# Mutating a minibinder against the molybdopterin synthase sulfur carrier subunit

The starting design is a helical minibinder of 94 residues that rests its third and fourth helices against the target, the molybdopterin synthase sulfur carrier subunit. All structures and outcomes here are computed, and none has been measured in an experiment.

Target: MIRVLLFANLQEEAGRSELQIEKENITVAELKDIVATEYNVPVLAPIMVAINEEYANEDDTIQSGDVVALIPPVSGG

Starting design: PSEEDEKEVLRKLRRIIEEIKKDPEEAKELLKELKEEYPEFKYLIQTLINIIDFARNDRREMRKYLFLALKFFAGISINRKDWEELAEEVKKEL

Binder helix 3 lies along the target's Leu5, Phe7, Ala8 and Asn9 and reaches its C-terminal tail at Val74. Helix 4 covers the target's Met48, Glu53, Tyr55, Ala69, Ile71 and Pro73. Each round mutates the binder and compares the result with the parent sequence, the best design so far.

## Round 1: Phe41 to Leu

What does a smaller hydrophobic residue do in the loop before helix 3?

Prediction: The mutation is predicted to be tolerated, with no real gain, so the parent sequence stays. Leucine rests on target Val74 as phenylalanine does, suggesting that this contact needs no ring.

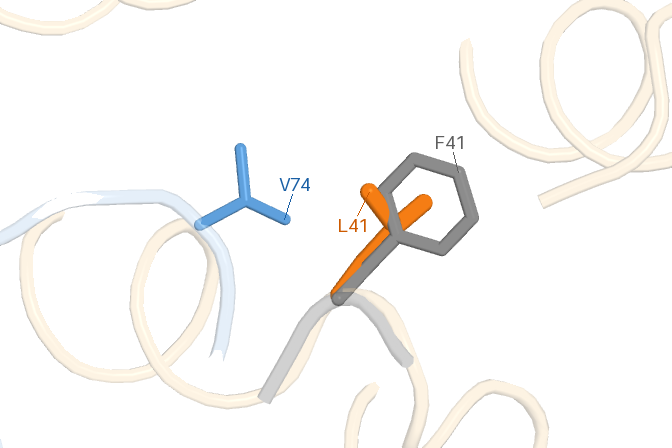
Phe41 to Leu beside Val74, with the old side chain gray, the new one orange and the target's residues blue. The close-ups each come from a single predicted structure, whose polar contacts are dashed; the text counts only contacts that most of the models share.

## Round 2: Glu61 to Asn, Tyr65 to Phe, Phe72 to Asn and Phe73 to Trp

How does helix 4 respond to these mutations together?

Prediction: The variant is a far poorer predicted binder, with no reliable placement on the target, and is dropped. In the parent sequence, Glu61 sits near the like-charged target Glu53, while the aromatic residues cover target Leu5, Met48, Ala69, Ile71, Pro73 and Val74. Disturbing that nonpolar cover may be costly, but no single mutation can be blamed.

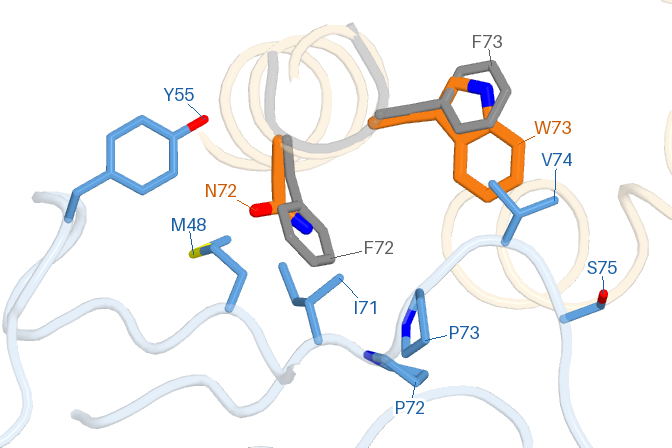
Phe72 to Asn and Phe73 to Trp, laid onto the earlier design's pose near target Met48, Ile71, Pro73 and Val74.

## Round 3: Phe41 to Met and Tyr43 to Phe

What follows from changing both the loop and the start of helix 3?

Prediction: The modelled interface deteriorates severely, and the pair is discarded. In the parent sequence both residues touch target Val74, and Tyr43 also reaches Ala8, Asn9, Ser75 and Gly76. The variant has no dependable pose to show whether the missing hydroxyl or the methionine is responsible.

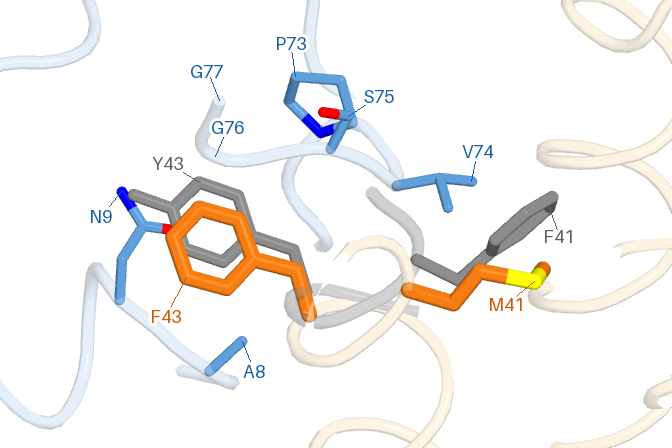
Tyr43 to Phe and Phe41 to Met near target Ala8, Asn9 and Pro73 through Gly77.

## Round 4: Tyr43 to Ile

How does a branched aliphatic residue fare at this position?

Prediction: It is predicted to impair binding and is not kept. Isoleucine settles against target Pro72, Pro73 and Val74, giving up tyrosine's contacts with Ala8, Asn9, Ser75 and Gly76. The backbone hydrogen bonds from binder positions 43 and 44 to Val74 also disappear. A purely nonpolar side chain may be ill suited to bridging target Asn9 and the tail.

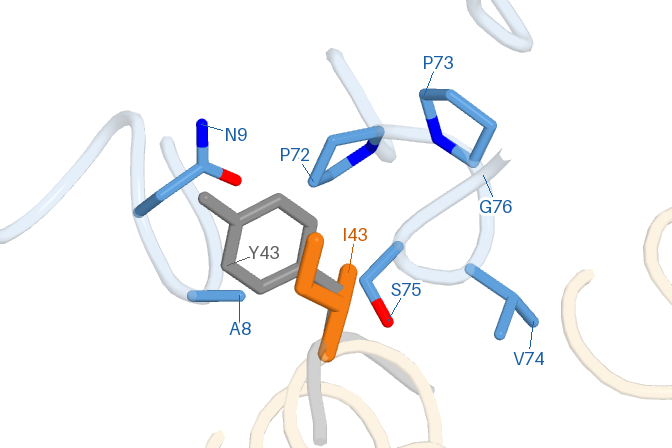
Tyr43 to Ile among target Ala8, Asn9 and Pro72 through Gly76.

## Round 5: Phe54 to Val

What happens when this helix 3 residue shrinks?

Prediction: The result is a poorer predicted binder, so Phe54 stays. Valine still touches target Leu5, but binder Tyr43 loses target Ala8 and Gly76. A short, β-branched residue may fill the space less well and let the helix shift.

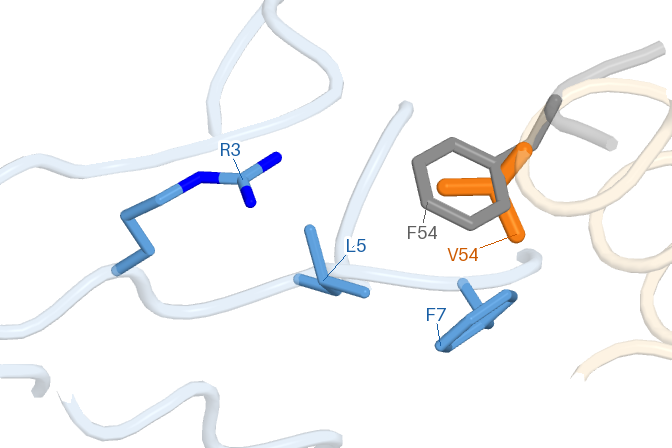
Phe54 to Val beside target Arg3, Leu5 and Phe7.

## Round 6: Tyr65 to Asn

What is the effect of a small amide midway along helix 4?

Prediction: The mutation is predicted to be highly damaging and is rejected. Tyrosine lies across target Leu5, Glu53 and Ala69, whereas the variant finds no convincing position on the target. Asparagine is probably too short and polar to cover this patch.

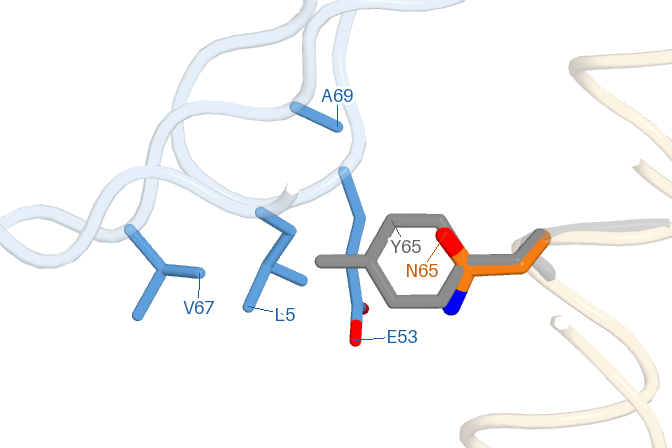
Tyr65 to Asn, laid onto the earlier design's pose beside target Leu5, Glu53, Val67 and Ala69.

## Round 7: Glu40 to Ala

What does trimming this acidic loop residue do?

Prediction: Modelled binding is about the same, and the parent sequence stands. Glu40 hydrogen-bonds through its backbone to target Ser75, while alanine only grazes the tail. Neither that bond nor the charge appears to contribute much.

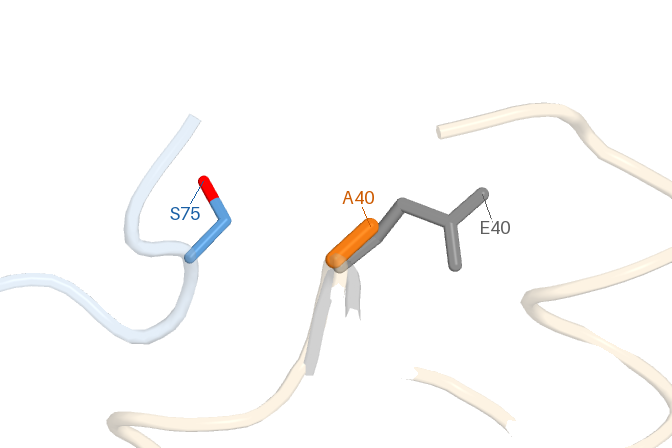
Glu40 to Ala next to target Ser75.

## Round 8: Glu40 to Asp, Phe41 to Asn, Gln46 to Leu and Lys71 to Arg

How does a set spread over the loop and both helices fare?

Prediction: It is predicted to impair binding heavily and is abandoned. In the parent sequence, Glu40 meets target Ser75, Phe41 meets Val74, Gln46 meets Ala8 and Lys71 skims Tyr55. No trustworthy complex emerges for the variant. Making position 41 polar could be at fault, but the effects cannot be separated.

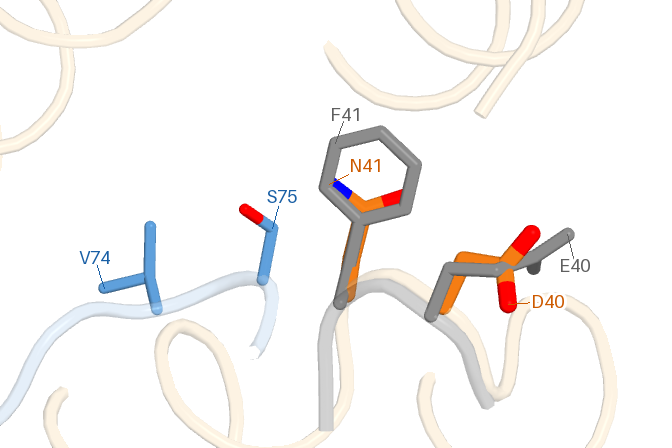
Glu40 to Asp and Phe41 to Asn near target Val74 and Ser75.

## Round 9: Ile76 to Glu

What does an acidic residue do near the end of helix 4?

Prediction: The modelled interface improves, and this variant becomes the parent sequence. Isoleucine hardly reaches target Val74, but glutamate lies against Pro73 and hydrogen-bonds to the Val74 backbone. An exposed backbone offers a polar partner that isoleucine's side chain cannot use, which may explain the gain. It comes despite the loss of the backbone bonds from binder Tyr43 and Leu44 to Val74.

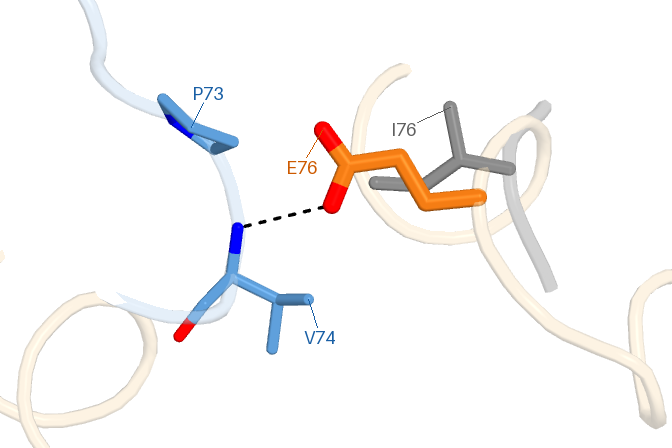
Ile76 to Glu beside target Pro73 and Val74.

## Round 10: Tyr43 to Asn, Asn50 to Asp, Glu61 to Arg and Lys64 to Arg

What comes of these polar mutations across both helices?

Prediction: The variant is a better predicted binder, and all four mutations enter the parent sequence. Asn43 gives up tyrosine's reach to target Ser75 and Gly76 but hydrogen-bonds to Asn9 and the Pro73 backbone. Asp50 keeps asparagine's contact with target Phe7 and its bond to the Ala8 backbone.

On helix 4, Arg61 removes a negative charge near target Glu53, though it scarcely touches that residue. Arg64 trades lysine's salt bridge with target Glu54 for a bond to the Glu53 backbone, and binder Tyr65 regains contact with target Leu5. New hydrogen bonds and reduced repulsion plausibly help, but the credit belongs to the set.

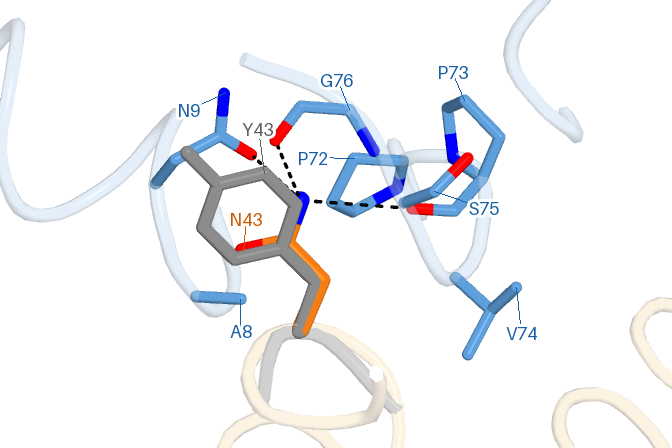
Tyr43 to Asn among target Ala8, Asn9 and Pro72 through Gly76.

## Round 11: Phe72 to Gln

How does an amide compare with this helix 4 ring?

Prediction: The modelled interface deteriorates, so Phe72 remains. The ring spans target Ile47, Met48, Ile71 and Pro73. Glutamine holds only Met48 and Ile71 of these and bonds to the Pro46 backbone, while the binder's backbone bond to target Tyr55 is lost. A new hydrogen bond apparently cannot replace broad hydrophobic contact here.

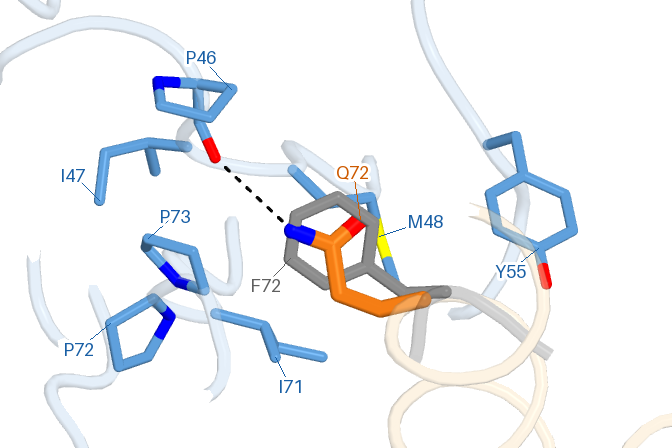
Phe72 to Gln near target Pro46, Ile47, Met48, Tyr55, Ile71 and Pro73.

## Round 12: Asn79 to Ser

What does a smaller polar residue do in the loop after helix 4?

Prediction: The mutation is predicted to be neutral and is not carried forward. Neither residue has a lasting contact with the target, which fits the lack of effect.

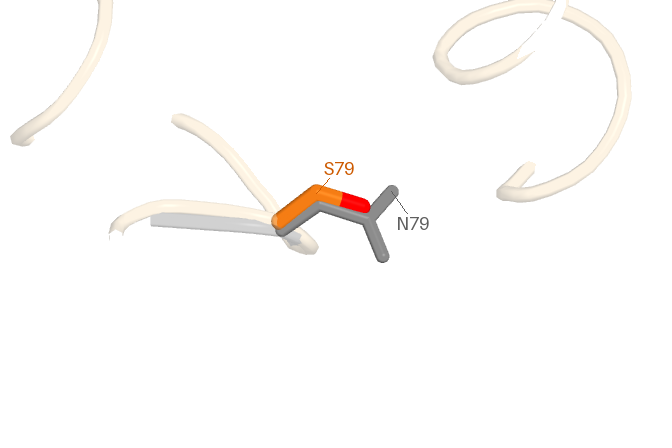
Asn79 to Ser, with no target residue close enough to be drawn.

## Round 13: Tyr65 to Leu and Phe72 to Gln

What happens when both helix 4 rings are replaced?

Prediction: This is a much poorer predicted binder, with no credible docked position, and it is set aside. The mutations remove Tyr65 from target Leu5 and Glu53, and Phe72 from the patch around Met48. Glutamine alone costs less, so the leucine seems to compound the damage.

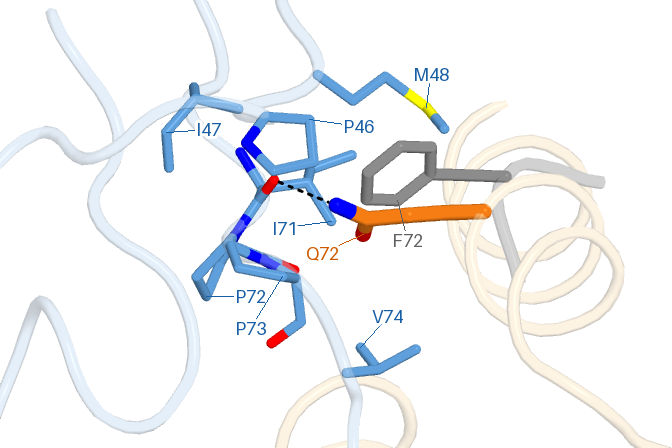
Phe72 to Gln near target Pro46 through Met48 and Ile71 through Val74.

## Round 14: Phe72 to Trp

How does a larger ring fare at position 72?

Prediction: Tryptophan is predicted to be tolerated without advantage, leaving the parent sequence unchanged. It keeps target Ile47, Met48 and the backbone bond to Tyr55, and exchanges Ile71 and Pro73 for Pro46. Binder Thr47 loses target Phe7. The patch seems to accept either aromatic residue.

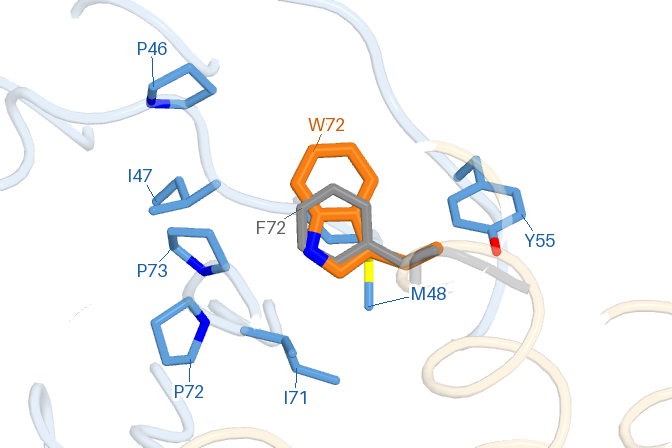
Phe72 to Trp near target Pro46, Ile47, Met48, Tyr55, Ile71 and Pro73.

## Round 15: Phe54 to Met and Asp58 to Glu

What follows from mutating helix 3 and the loop after it?

Prediction: Modelled binding holds level, and neither mutation is adopted in this round. Methionine retains phenylalanine's contact with target Leu5, perhaps because it has the reach that valine lacks. Position 58 makes no stable target contact with either acid.

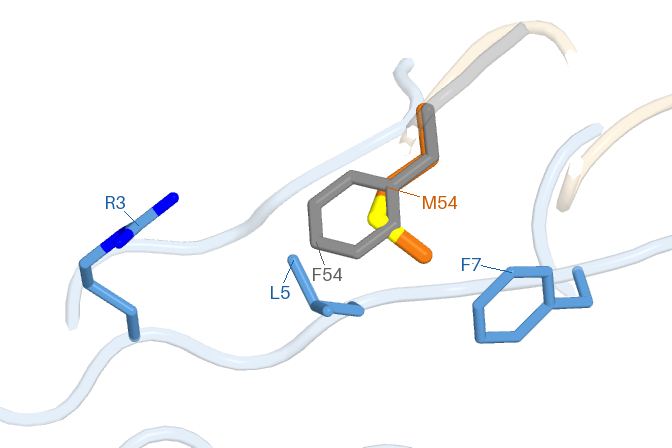
Phe54 to Met beside target Arg3, Leu5 and Phe7.

## Round 16: Phe41 to Leu and Phe54 to Met

What do these two aliphatic replacements do together?

Prediction: The pair is predicted to be advantageous and joins the parent sequence. Met54 now touches target Phe7 as well as Leu5, while Leu41, like the phenylalanine it replaces, only brushes Val74. Binder Phe73 gains target Ile71, although Arg61 approaches the like-charged target Arg3. Each mutation appeared earlier in another background without benefit, so the gain may depend on the combination, and the contacts do not fully explain it.

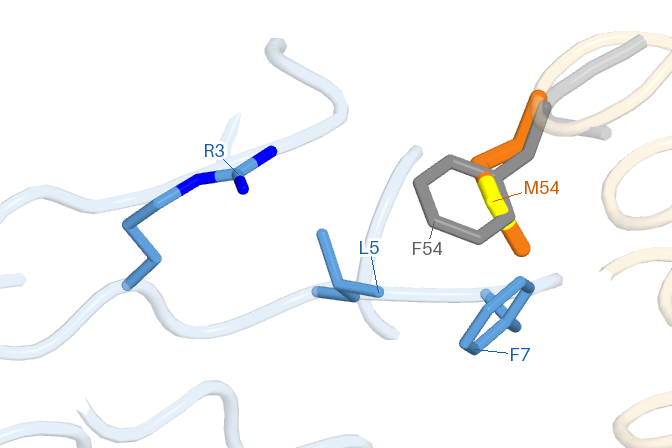
Phe54 to Met with target Arg3, Leu5 and Phe7.

## Round 17: Tyr65 to Leu

How does leucine fare here as the only mutation?

Prediction: It is predicted to impair binding, and Tyr65 is retained. Leucine keeps target Glu53 but loses Ala69, and binder Phe73 comes off target Ile71. Binder Arg61 gains a salt bridge with target Glu53 and Leu68 gains target Met48, but these do not compensate. As with asparagine, the likely shortfall is the reach and flat surface of the ring.

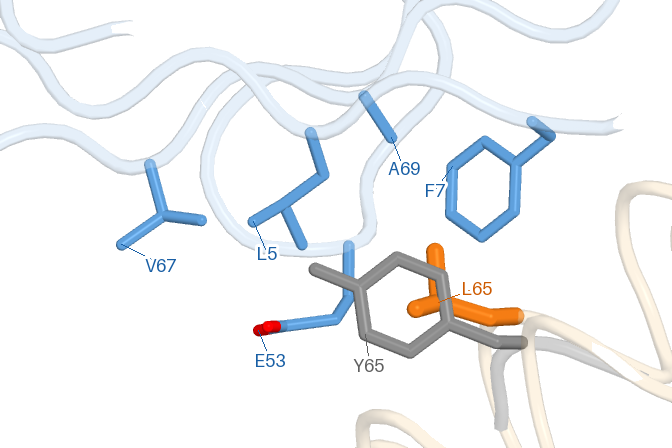
Tyr65 to Leu among target Leu5, Phe7, Glu53, Val67 and Ala69.

## The final design

The best design comes from round 16 and carries Phe41 to Leu, Tyr43 to Asn, Asn50 to Asp, Phe54 to Met, Glu61 to Arg, Lys64 to Arg and Ile76 to Glu. It is a far better predicted binder than the starting design, and its interface is modelled with confidence.

Final sequence: PSEEDEKEVLRKLRRIIEEIKKDPEEAKELLKELKEEYPELKNLIQTLIDIIDMARNDRRRMRRYLFLALKFFAGESINRKDWEELAEEVKKEL

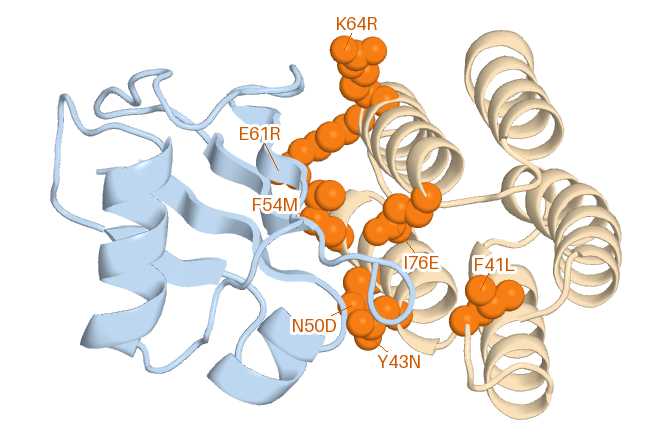
The whole final complex, with the target pale blue, the binder pale orange and the side chains that differ from the start as orange spheres.

## What this target wants from a binder

The predictions favor broad hydrophobic cover in the middle of the interface. Binder position 72 does best with phenylalanine or tryptophan on the patch around target Ile47 and Met48, and position 65 with tyrosine over target Glu53 and Ala69. Position 54 suits a long nonpolar residue, methionine or phenylalanine, against target Leu5. Binder Ile51 on target Phe7 and Phe73 on target Ile71 and Val74 complete this surface, though neither is tested alone.

Around that cover, the predictions favor hydrogen-bonding side chains. Glutamate at binder position 76, which engages the target's tail backbone, is the clearest case. Asn43 by target Asn9, Asp50 by the Ala8 backbone, and Arg61 and Arg64 toward the acidic Glu53 and Glu54 are supported only as a group.

The changes to avoid, by these predictions, are asparagine or leucine at binder position 65, glutamine at 72, valine at 54 and isoleucine at 43. The binder's loops leave more room, accepting alanine at 40, leucine at 41 and serine at 79.